Interviewer: The target is an RNase A-like domain-containing protein from Bacillaceae.

Target sequence: MNEVKDASLNRIKKVEGGVVEKGAKGIDAADPDLIRKIDVDFLDRMEAAGGHTLDRHVSKTNEELIKRSIQEDVEAATTFTNKQIAIKAIQENLRKNADDIAKWLNESDAGRKIFDVSHNHPIGKGVLRDKKYVVYNLTNSRRAVKNGCHR

Starting minibinder: LSPLDRILRAIFGYGDDEDDDDDDDEPYNNKKPWYPATSDAKATIARIRKEDPGITYLKAVTFTNKKGNKVTAYFFRDANGEERAFAVEQ

Co-folded model of the target and the binder:
């Protein structure tokens, strides 16, 4: 019953009682509380779905990072220290950015945005191509979020 | 799909090619490097040994980059047991 009324009110109708278009636009959208609740097995689910975080960004040695930077010609080659640290860092990023991620997903038609967080401790290390392959300790993490049909 | 699964697909880019992004689920650093960038490996090693006499040299490994130039990485362990490296393109 409510979904029928909501669809009718949201599409085209002027209804006394002041139906507002923005309310309908946000109802089926990203909920920051769901983002905060992403569980500890999300990394494994991502790998099963075709992700590469564990293959490329966890427990890599300095030699592996430098090799990747040189041979794959990537701007930055990075790794979380281990899987446990990666999971915690990604969860902290999502939880701290949950409102901003949800807002961006609700306001954007398509695109990609990066969300950063500072941790209070090292979470990994990295090598930058333009810096002559000097190894840095890393205390920040980033998360790219994609909306719609990404181009 | 559940609402959570729809959100996970947006956040993790499921079904996208993640190979060339390097930025999905990765550490990120805006701090200064351990040592400044250099083109002179011998001078840099000598400086490191002088400034950090507890440092242990481990090895050197040479790679060939996409341009065909040799890049040599030098590996160290500091007094705290942390492995450090820098690399020099020829």
């Amino acid at each position: 019953m409510n979904e029928v009324k909501d669809a009718s009110l949201n599409r085209i109708k002027k209804v006394e009682g002041g139906v507002v278009e923005k309310g309908a636009k946000g109802i089926d959208a990203a909920d920051p509380d769901l983002i905060r609740k992403i569980d500890v097995d999300f990394l494994d689910r991502m790998e099963a779905a075709g992700g590469h975080t564990l293959d490329r960004h966890v427990s890599k040695t300095n030699e592996e990072l430098i090799k990747r930077s040189i041979q794959e010609d990537v701007e930055a080659a990075t790794t979380f220290t281990n899987k446990q640290i990666a999971i915690k860092a990604i969860q902290e990023n999502l939880r701290k950015n949950a409102d901003d991620i949800a807002k961006w997903l609700n306001e954007s038609d398509a695109g990609r945005k990066i969300f950063d967080v500072s941790h209070n401790h090292p979470i990994g290390k990295g090598v930058l191509r333009d810096k002559k392959y000097v190894v840095y300790n890393l205390t920040n993490s980033r998360r790219a979020v994609k909306n719609g049909c990404h181009r | 799909l559940s609402p959570l699964d729809r959100i996970l697909r947006a956040i993790f880019g499921y079904g996208d090619d993640e190979d060339d992004d390097d930025d999905d689920d990765e550490p990120y650093n805006n701090k200064k490097p351990w040592y400044p960038a250099t083109s002179d490996a011998k001078a840099t090693i000598a400086r490191i040994r002088k400034e950090d006499p507890g440092i242990t040299y481990l090895k050197a490994v040479t790679f060939t980059n996409k341009k065909g130039n040799k890049v040599t990485a030098y590996f160290f362990r500091d007094a705290n047991g942390e492995e450090r490296a820098f690399a020099v393109e020829q």

All structures and binding outcomes here are computed, not measured.

The first trial is Leu4Glu/Ala87Lys. In the binder, helical Leu4 grazes target Leu34, and Ala87, on the third strand, rests on target Tyr133. How does predicted affinity change?

Designer: It falls, so the starting design remains the incumbent. No reliable pose emerges. Charged side chains may suit these largely nonpolar contacts poorly.

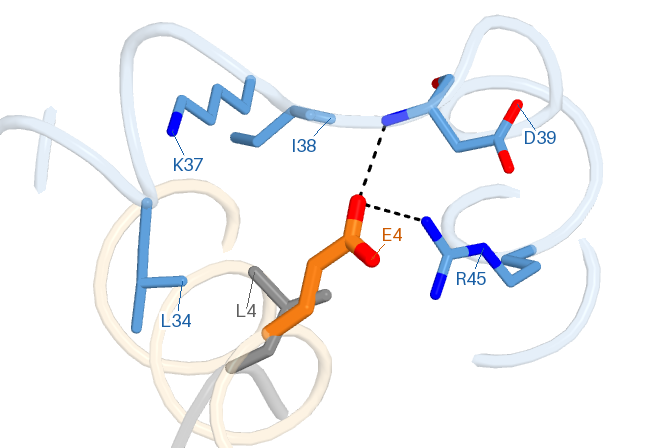
Leu4Glu near target Leu34 and Ile38, with the old side chain gray, the new one orange and target residues blue. Only one of the repeated predictions is pictured each time, with dashes for its possible hydrogen bonds; the text counts only contacts that most of the models share.

Interviewer: In the binder's long loop, Glu26 touches target His57 and hydrogen-bonds to Thr78 and Arg142, while Pro27 lies against a target patch including Phe80 and Leu138. Glu26Tyr/Pro27Val: keep or toss?

Designer: Keep; predicted binding improves. Tyr26 and Val27 only skim target Arg142 and Asn140, so their contacts don't explain it. Elsewhere, some packing is lost, but binder Phe12 reaches target Ile90 and binder Glu83 adds a hydrogen bond to target Asn62.

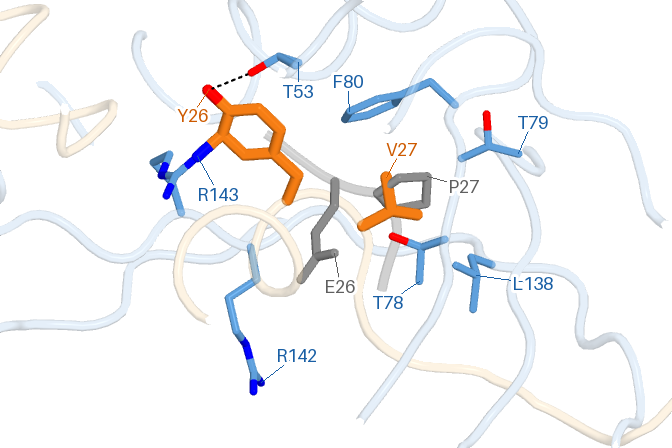
Glu26Tyr/Pro27Val near target Thr78, Phe80 and Arg142.

Interviewer: Binder loop residues Asp20 and Val27 sit near target Glu72 and Asn140 respectively, and first-strand Asn65 meets target Ile70. Is predicted binding better with Asp20Trp/Val27Tyr/Asn65Val?

Designer: No, it is predicted to be worse, and the incumbent stays. Removing an acid near another acid could ease repulsion, but without a dependable pose, the loss can't be traced to any one substitution.

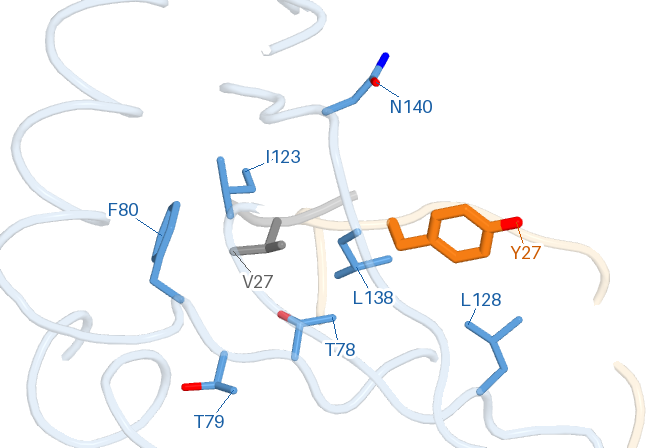
Val27Tyr laid onto the earlier pose, near target Phe80, Leu138 and Asn140.

Interviewer: Does Leu4Ile/Asp23Gly/Glu89Ile do anything to modelled binding? Leu4 contacts target Leu34, loop residue Asp23 brushes target His57, and third-strand Glu89 has no consistent partner.

Designer: Yes, it weakens predicted binding and is dropped. Ile4 keeps its contact, Gly23 has none that lasts, and Ile89 grazes target Tyr133. Binder Asn30 leaves target Tyr136. Glycine's flexibility may loosen the loop.

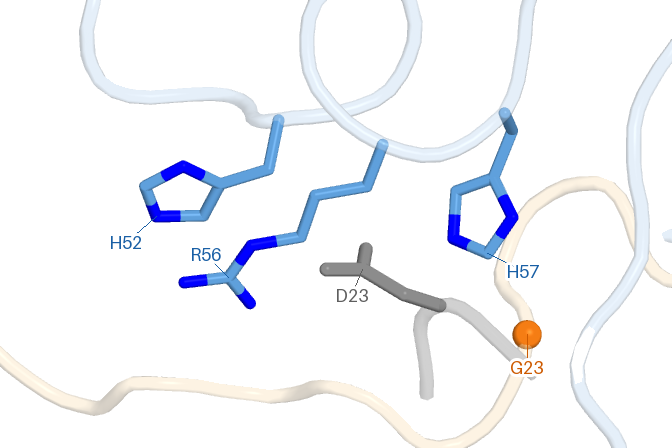
Asp23Gly near target His52, Arg56 and His57.

Interviewer: Estimate the effect of Tyr26Phe/Val61Tyr/Glu83Tyr. Tyr26 skims target Arg142, first-strand Val61 skims target Glu63, and third-strand Glu83 hydrogen-bonds to target Asn62.

Designer: It is expected to impair binding severely, so the incumbent stands. The variant can't be placed with confidence. Losing Glu83's carboxylate or Tyr26's hydroxyl could matter, as could crowding by the new tyrosines.

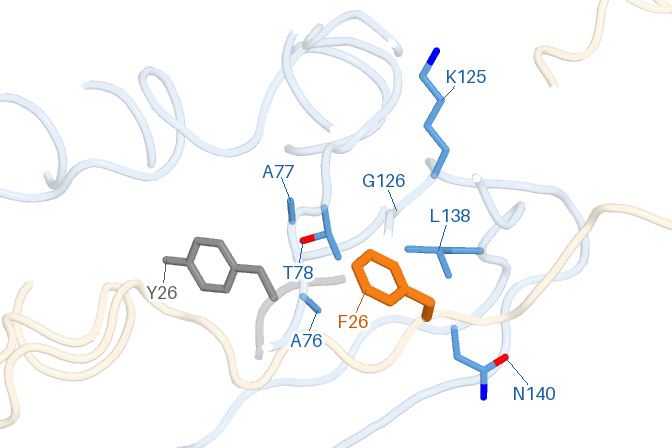
Tyr26Phe laid onto the earlier pose, near target Thr78, Lys125 and Leu138.

Interviewer: In the binder's loop, Asp24 lightly touches target His57, Arg68 and Ala76, Asn29 brushes target Asn137 and Leu138, and Pro33 rests on target Val134. What happens to predicted affinity with Asp24Glu/Asn29Gln/Pro33Trp?

Designer: It holds steady, and nothing carries forward. The binder shifts, with Glu24 near target Arg142, Gln29 near target Leu128 and Trp33 near target Lys131. These contacts are perhaps too faint to help.

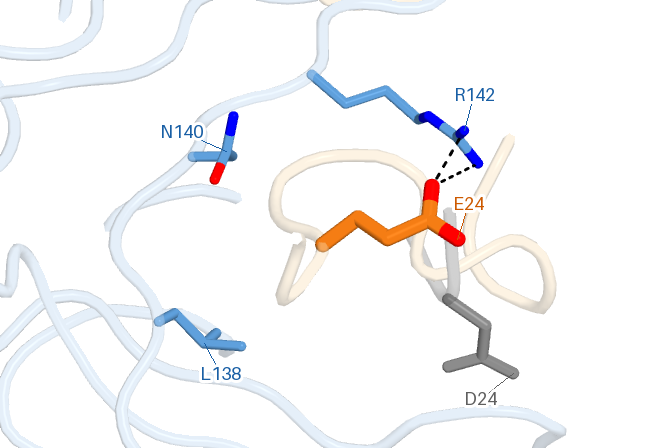
Asp24Glu near target Leu138, Asn140 and Arg142, with the old binder laid onto the new pose.

Interviewer: Phe12, on the binder's helix, nestles among target Phe42, Leu43, Met46 and Ile90. Loop residue Glu18 grazes target Lys146, and Ala87 meets target Tyr133. Keep or toss Phe12Leu/Glu18Ile/Ala87Glu?

Designer: Toss; modelled binding worsens, with no trustworthy pose. Leucine may underfill that hydrophobic pocket. This is also another loss with a charge at binder position 87, though neither trial isolates it.

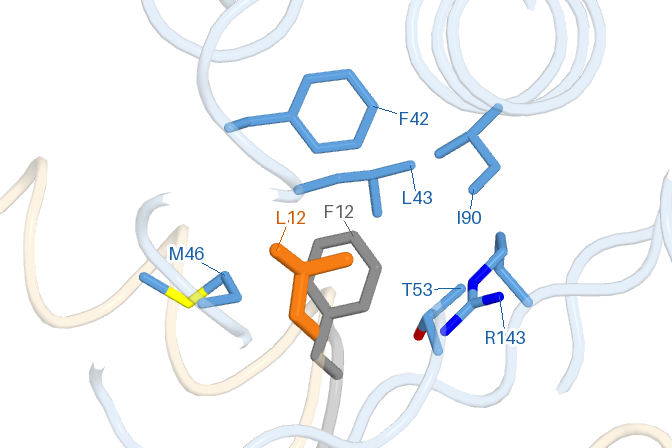
Phe12Leu near target Phe42, Leu43, Met46 and Ile90.

Interviewer: Binder loop residue Lys66 touches target Asp73 and hydrogen-bonds to target Glu72's backbone, while second-strand Val71 lies against target Ile70. Is Lys66Arg/Val71Ala expected to bind better?

Designer: No, the prediction is about the same, so the incumbent remains. In a shifted pose, Arg66 meets target Gln71 and Glu72, and Ala71 still reaches target Ile70. Each substitution preserves the side chain's character, which may explain the tolerance.

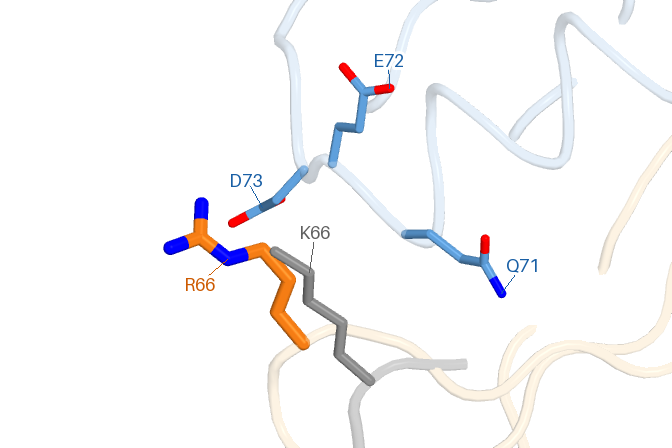
Lys66Arg near target Gln71, Glu72 and Asp73.

Interviewer: Binder loop residue Asp25 just reaches target Arg142, and Ala87 sits on target Tyr133. Does Asp25Ser/Ala87Gly affect predicted binding at all?

Designer: Not really; it is computed as neutral and isn't kept. Ser25 touches target Phe80 and makes a backbone hydrogen bond to target Thr78, while Gly87 retains little contact with target Tyr133. Gains and losses may cancel.

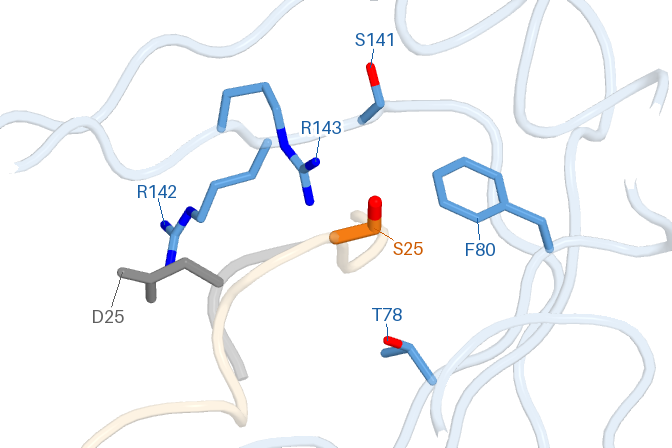
Asp25Ser near target Thr78, Phe80 and Arg142, with the old binder laid onto the new pose.

Interviewer: What is your estimate for Val27Glu/Val61Ala/Phe63Tyr? The valines brush target Asn140 and Glu63 respectively, and first-strand Phe63 lies across target Lys67 and Ile70.

Designer: It is expected to maintain binding, leaving the incumbent in place. The pose moves, Glu27 hydrogen-bonds to target Ser141's backbone, and Tyr63 to target Glu63. Such bonds may only repay the cost of displacing water.

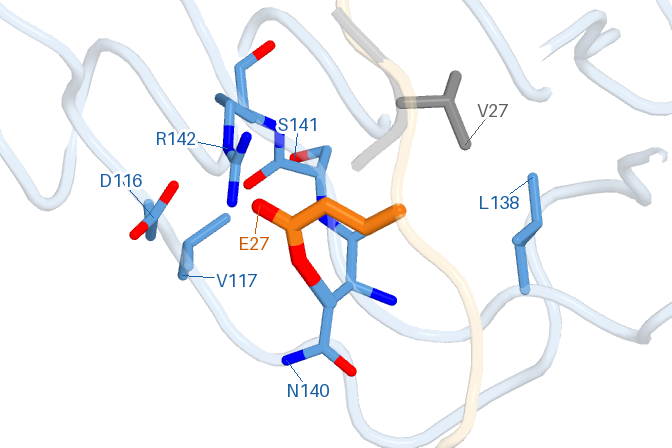
Val27Glu near target Asn140 and Ser141, with the old binder laid onto the new pose.

Interviewer: Binder loop residue Lys32 grazes target Tyr136, and third-strand Ala85 grazes target Ile66. How does predicted affinity respond to Lys32Arg/Ala85Lys?

Designer: It falls sharply, and the pair is discarded. No convincing pose emerges. A long, charged lysine may fit badly beside hydrophobic target Ile66, but the arginine could contribute too.

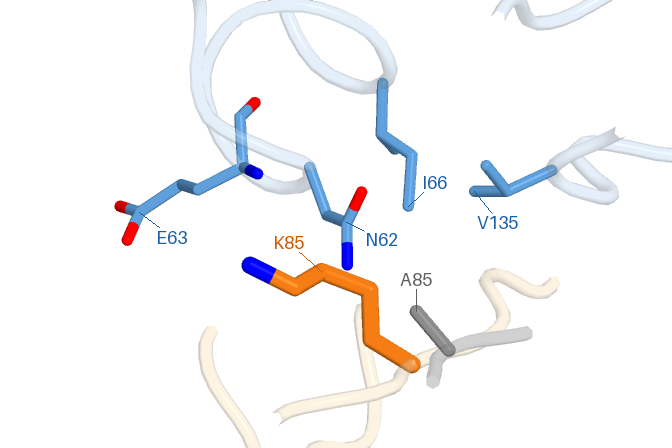
Ala85Lys laid onto the earlier pose, near target Asn62, Ile66 and Val135.

Interviewer: On the binder's helix, Ala10 shares a backbone hydrogen bond with target Lys146. Loop residue Pro36 lacks a regular partner, and Phe63 covers target Lys67 and Ile70. Ala10Asp/Pro36Phe/Phe63Tyr: keep or toss?

Designer: Either; predicted binding is about the same, so the incumbent stays. Asp10 loses the backbone bond, Phe36 finds no partner, and Tyr63 keeps the ring's contacts. As the pose shifts, the helix gains contacts with target Arg45, Met46 and Ile101, possibly compensating.

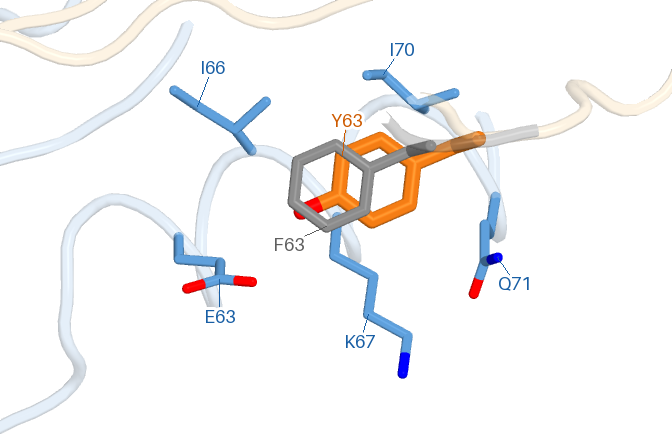
Phe63Tyr near target Lys67 and Ile70.

Interviewer: With binder Lys32 skimming target Tyr136 and Phe63 on target Lys67 and Ile70, is modelled binding better after Lys32Glu/Phe63Trp?

Designer: Yes, it is predicted to be better, and this becomes the incumbent. Glu32 has no lasting contact, while Trp63 additionally reaches target Glu63 and Gln71. The broader ring may help, or the new acid may suit the target's many basic residues.

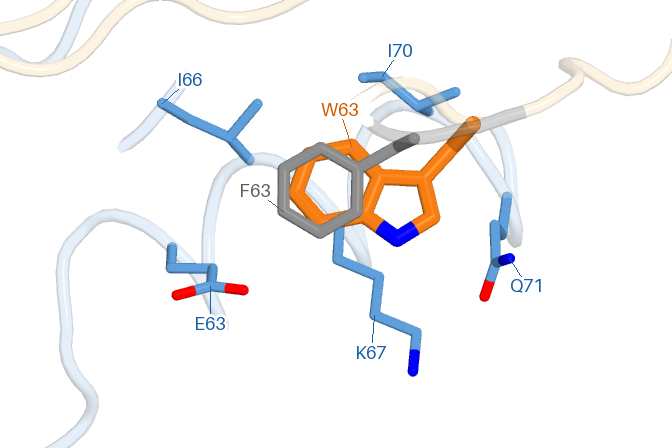
Phe63Trp near target Glu63, Lys67, Ile70 and Gln71.

Interviewer: Binder loop residues Asp16 and Val27 now lack stable contacts, while Trp63 spans target Glu63, Lys67, Ile70 and Gln71. Does Asp16Gly/Val27Tyr/Trp63Phe change predicted binding?

Designer: Yes, it strengthens modelled binding and carries forward. Gly16 stays free, Tyr27 lies along target Asn140, Ser141 and Arg142, and Phe63 resumes its smaller footprint. Binder Arg6 gains a salt bridge to target Asp28. Tyrosine's broad face may help, although it appeared in an earlier loss with different companions. Tryptophan seems dispensable.

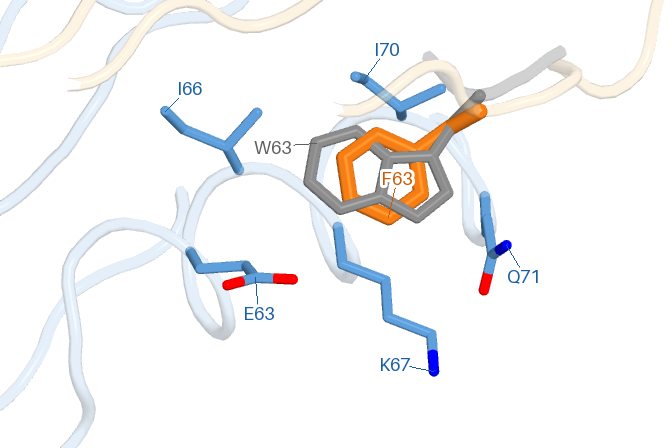
Trp63Phe near target Lys67, Ile70 and Gln71.

Interviewer: Estimate the effect of Ala10Val/Asn30Ser/Lys66Arg. Ala10 has its backbone bond to target Lys146, loop residue Asn30 has no steady partner, and Lys66 touches target Glu72 and Asp73.

Designer: It is predicted to improve binding, giving a new incumbent. Val10 only brushes target Leu105 and Lys146, Ser30 meets target Tyr136, and Arg66 hydrogen-bonds to target Gln71's backbone. The helix trades contacts with target Leu34 and Leu94 for others with Arg45, Met46 and Ile101. Both those gains and Lys66Arg appeared in neutral trials, so Ser30 may matter, but it isn't isolated.

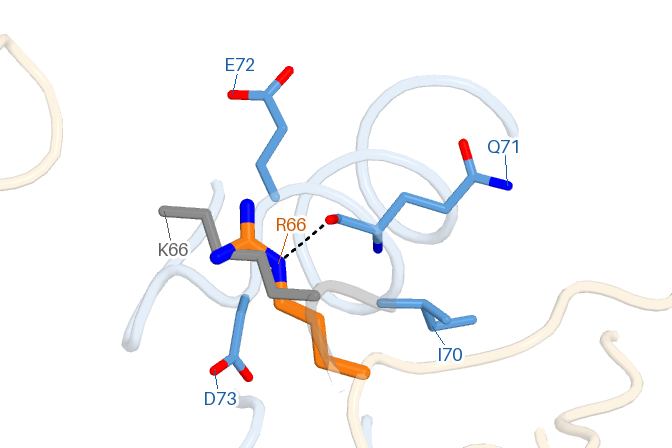
Lys66Arg near target Ile70, Gln71, Glu72 and Asp73.

Interviewer: In the binder's loop, Asp20 grazes target His52 and Arg56, Glu32 grazes target Tyr136, and Ala37 rests on target Lys132. Describe predicted affinity after Asp20Phe/Glu32Arg/Ala37Met.

Designer: It drops steeply, so the incumbent holds. Phe20 skims target His57 and Lys146, Arg32 has no stable partner, and Met37 stays on target Lys132. The pose shifts, binder Asp24 loses its salt bridge to target Arg112, and binder Tyr26 leaves target His57 and Phe80. Dislodging the loop is a plausible cause.

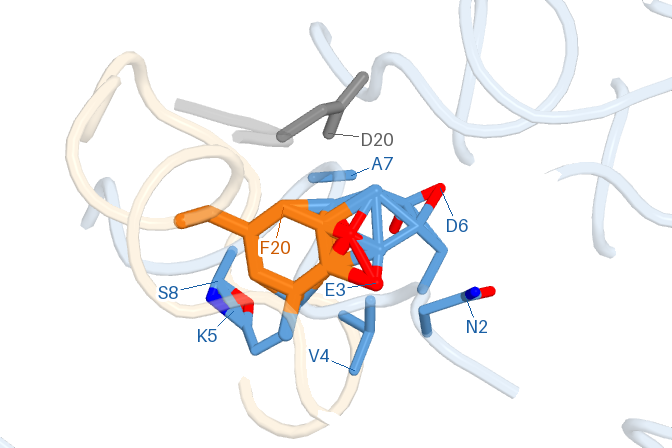
Asp20Phe with target Glu3, Val4 and Lys5, the old binder laid onto the new pose.

Interviewer: Binder Pro33 lies against target Val134 and Tyr136, and second-strand Phe75 against target Asn62, Glu63 and Ile66. Keep or toss Pro33Thr/Phe75Trp?

Designer: Toss; predicted binding is far worse. Trp75 keeps the same partners, but Thr33 disengages. Neighbouring binder Trp34 loses target Asn62 and Lys125, along with its backbone bond to target Val135. Proline may help position Trp34, yet an earlier trial replaced it without a net loss, so crowding by Trp75 is also plausible.

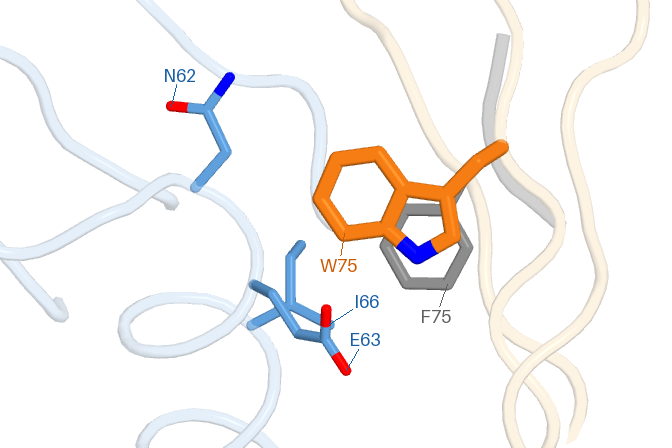
Phe75Trp near target Asn62, Glu63 and Ile66, with the old binder laid onto the new pose.

Interviewer: Which design is best overall?

Designer: The incumbent, which carries Ala10Val/Asp16Gly/Glu26Tyr/Pro27Tyr/Asn30Ser/Lys32Glu/Lys66Arg and is predicted to bind far better than the start.

Final sequence: LSPLDRILRVIFGYGGDEDDDDDDDYYYNSKEPWYPATSDAKATIARIRKEDPGITYLKAVTFTNRKGNKVTAYFFRDANGEERAFAVEQ

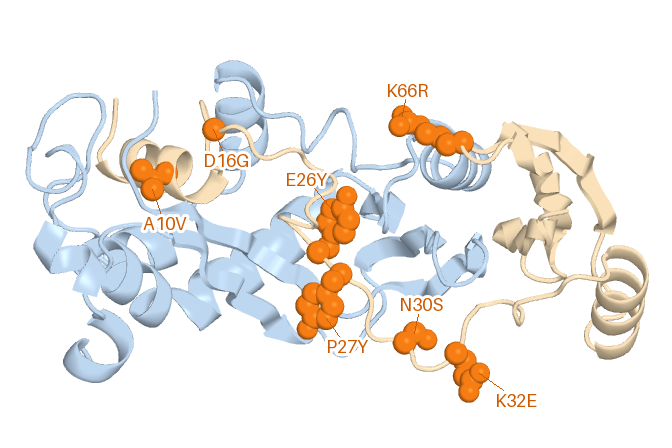
The final complex, with the target pale blue, the binder pale orange and side chains that differ from the start as orange spheres.

Interviewer: What does this target want from a binder?

Designer: The predictions favor a hydrophobic helix face, with binder Ile7, Leu8, Ile11 and Phe12 covering a target surface that includes Leu34, Ile38, Phe42, Met46 and Val145.

In the loop, they favor acids at binder positions 18, 24 and 25, pairing with target Lys146, Arg112 and Arg143. Tyrosines follow at 26 to 28, against target Phe80, Arg142 and Leu138, while binder Pro33 and Trp34 lie along target Val134 to Tyr136.

On the strands, they favor binder Phe63 and Phe75 against the target helix bearing Ile66 and Ile70, with binder Glu83 hydrogen-bonding to target Asn62. Binder position 63 also accepts tyrosine or tryptophan.

They disfavor binders with charges at 85 or 87, arginine at 32, a smaller side chain at 12, or bulkier ones at 20, 75 or 83. Each warning is tentative, because those substitutions all came with others.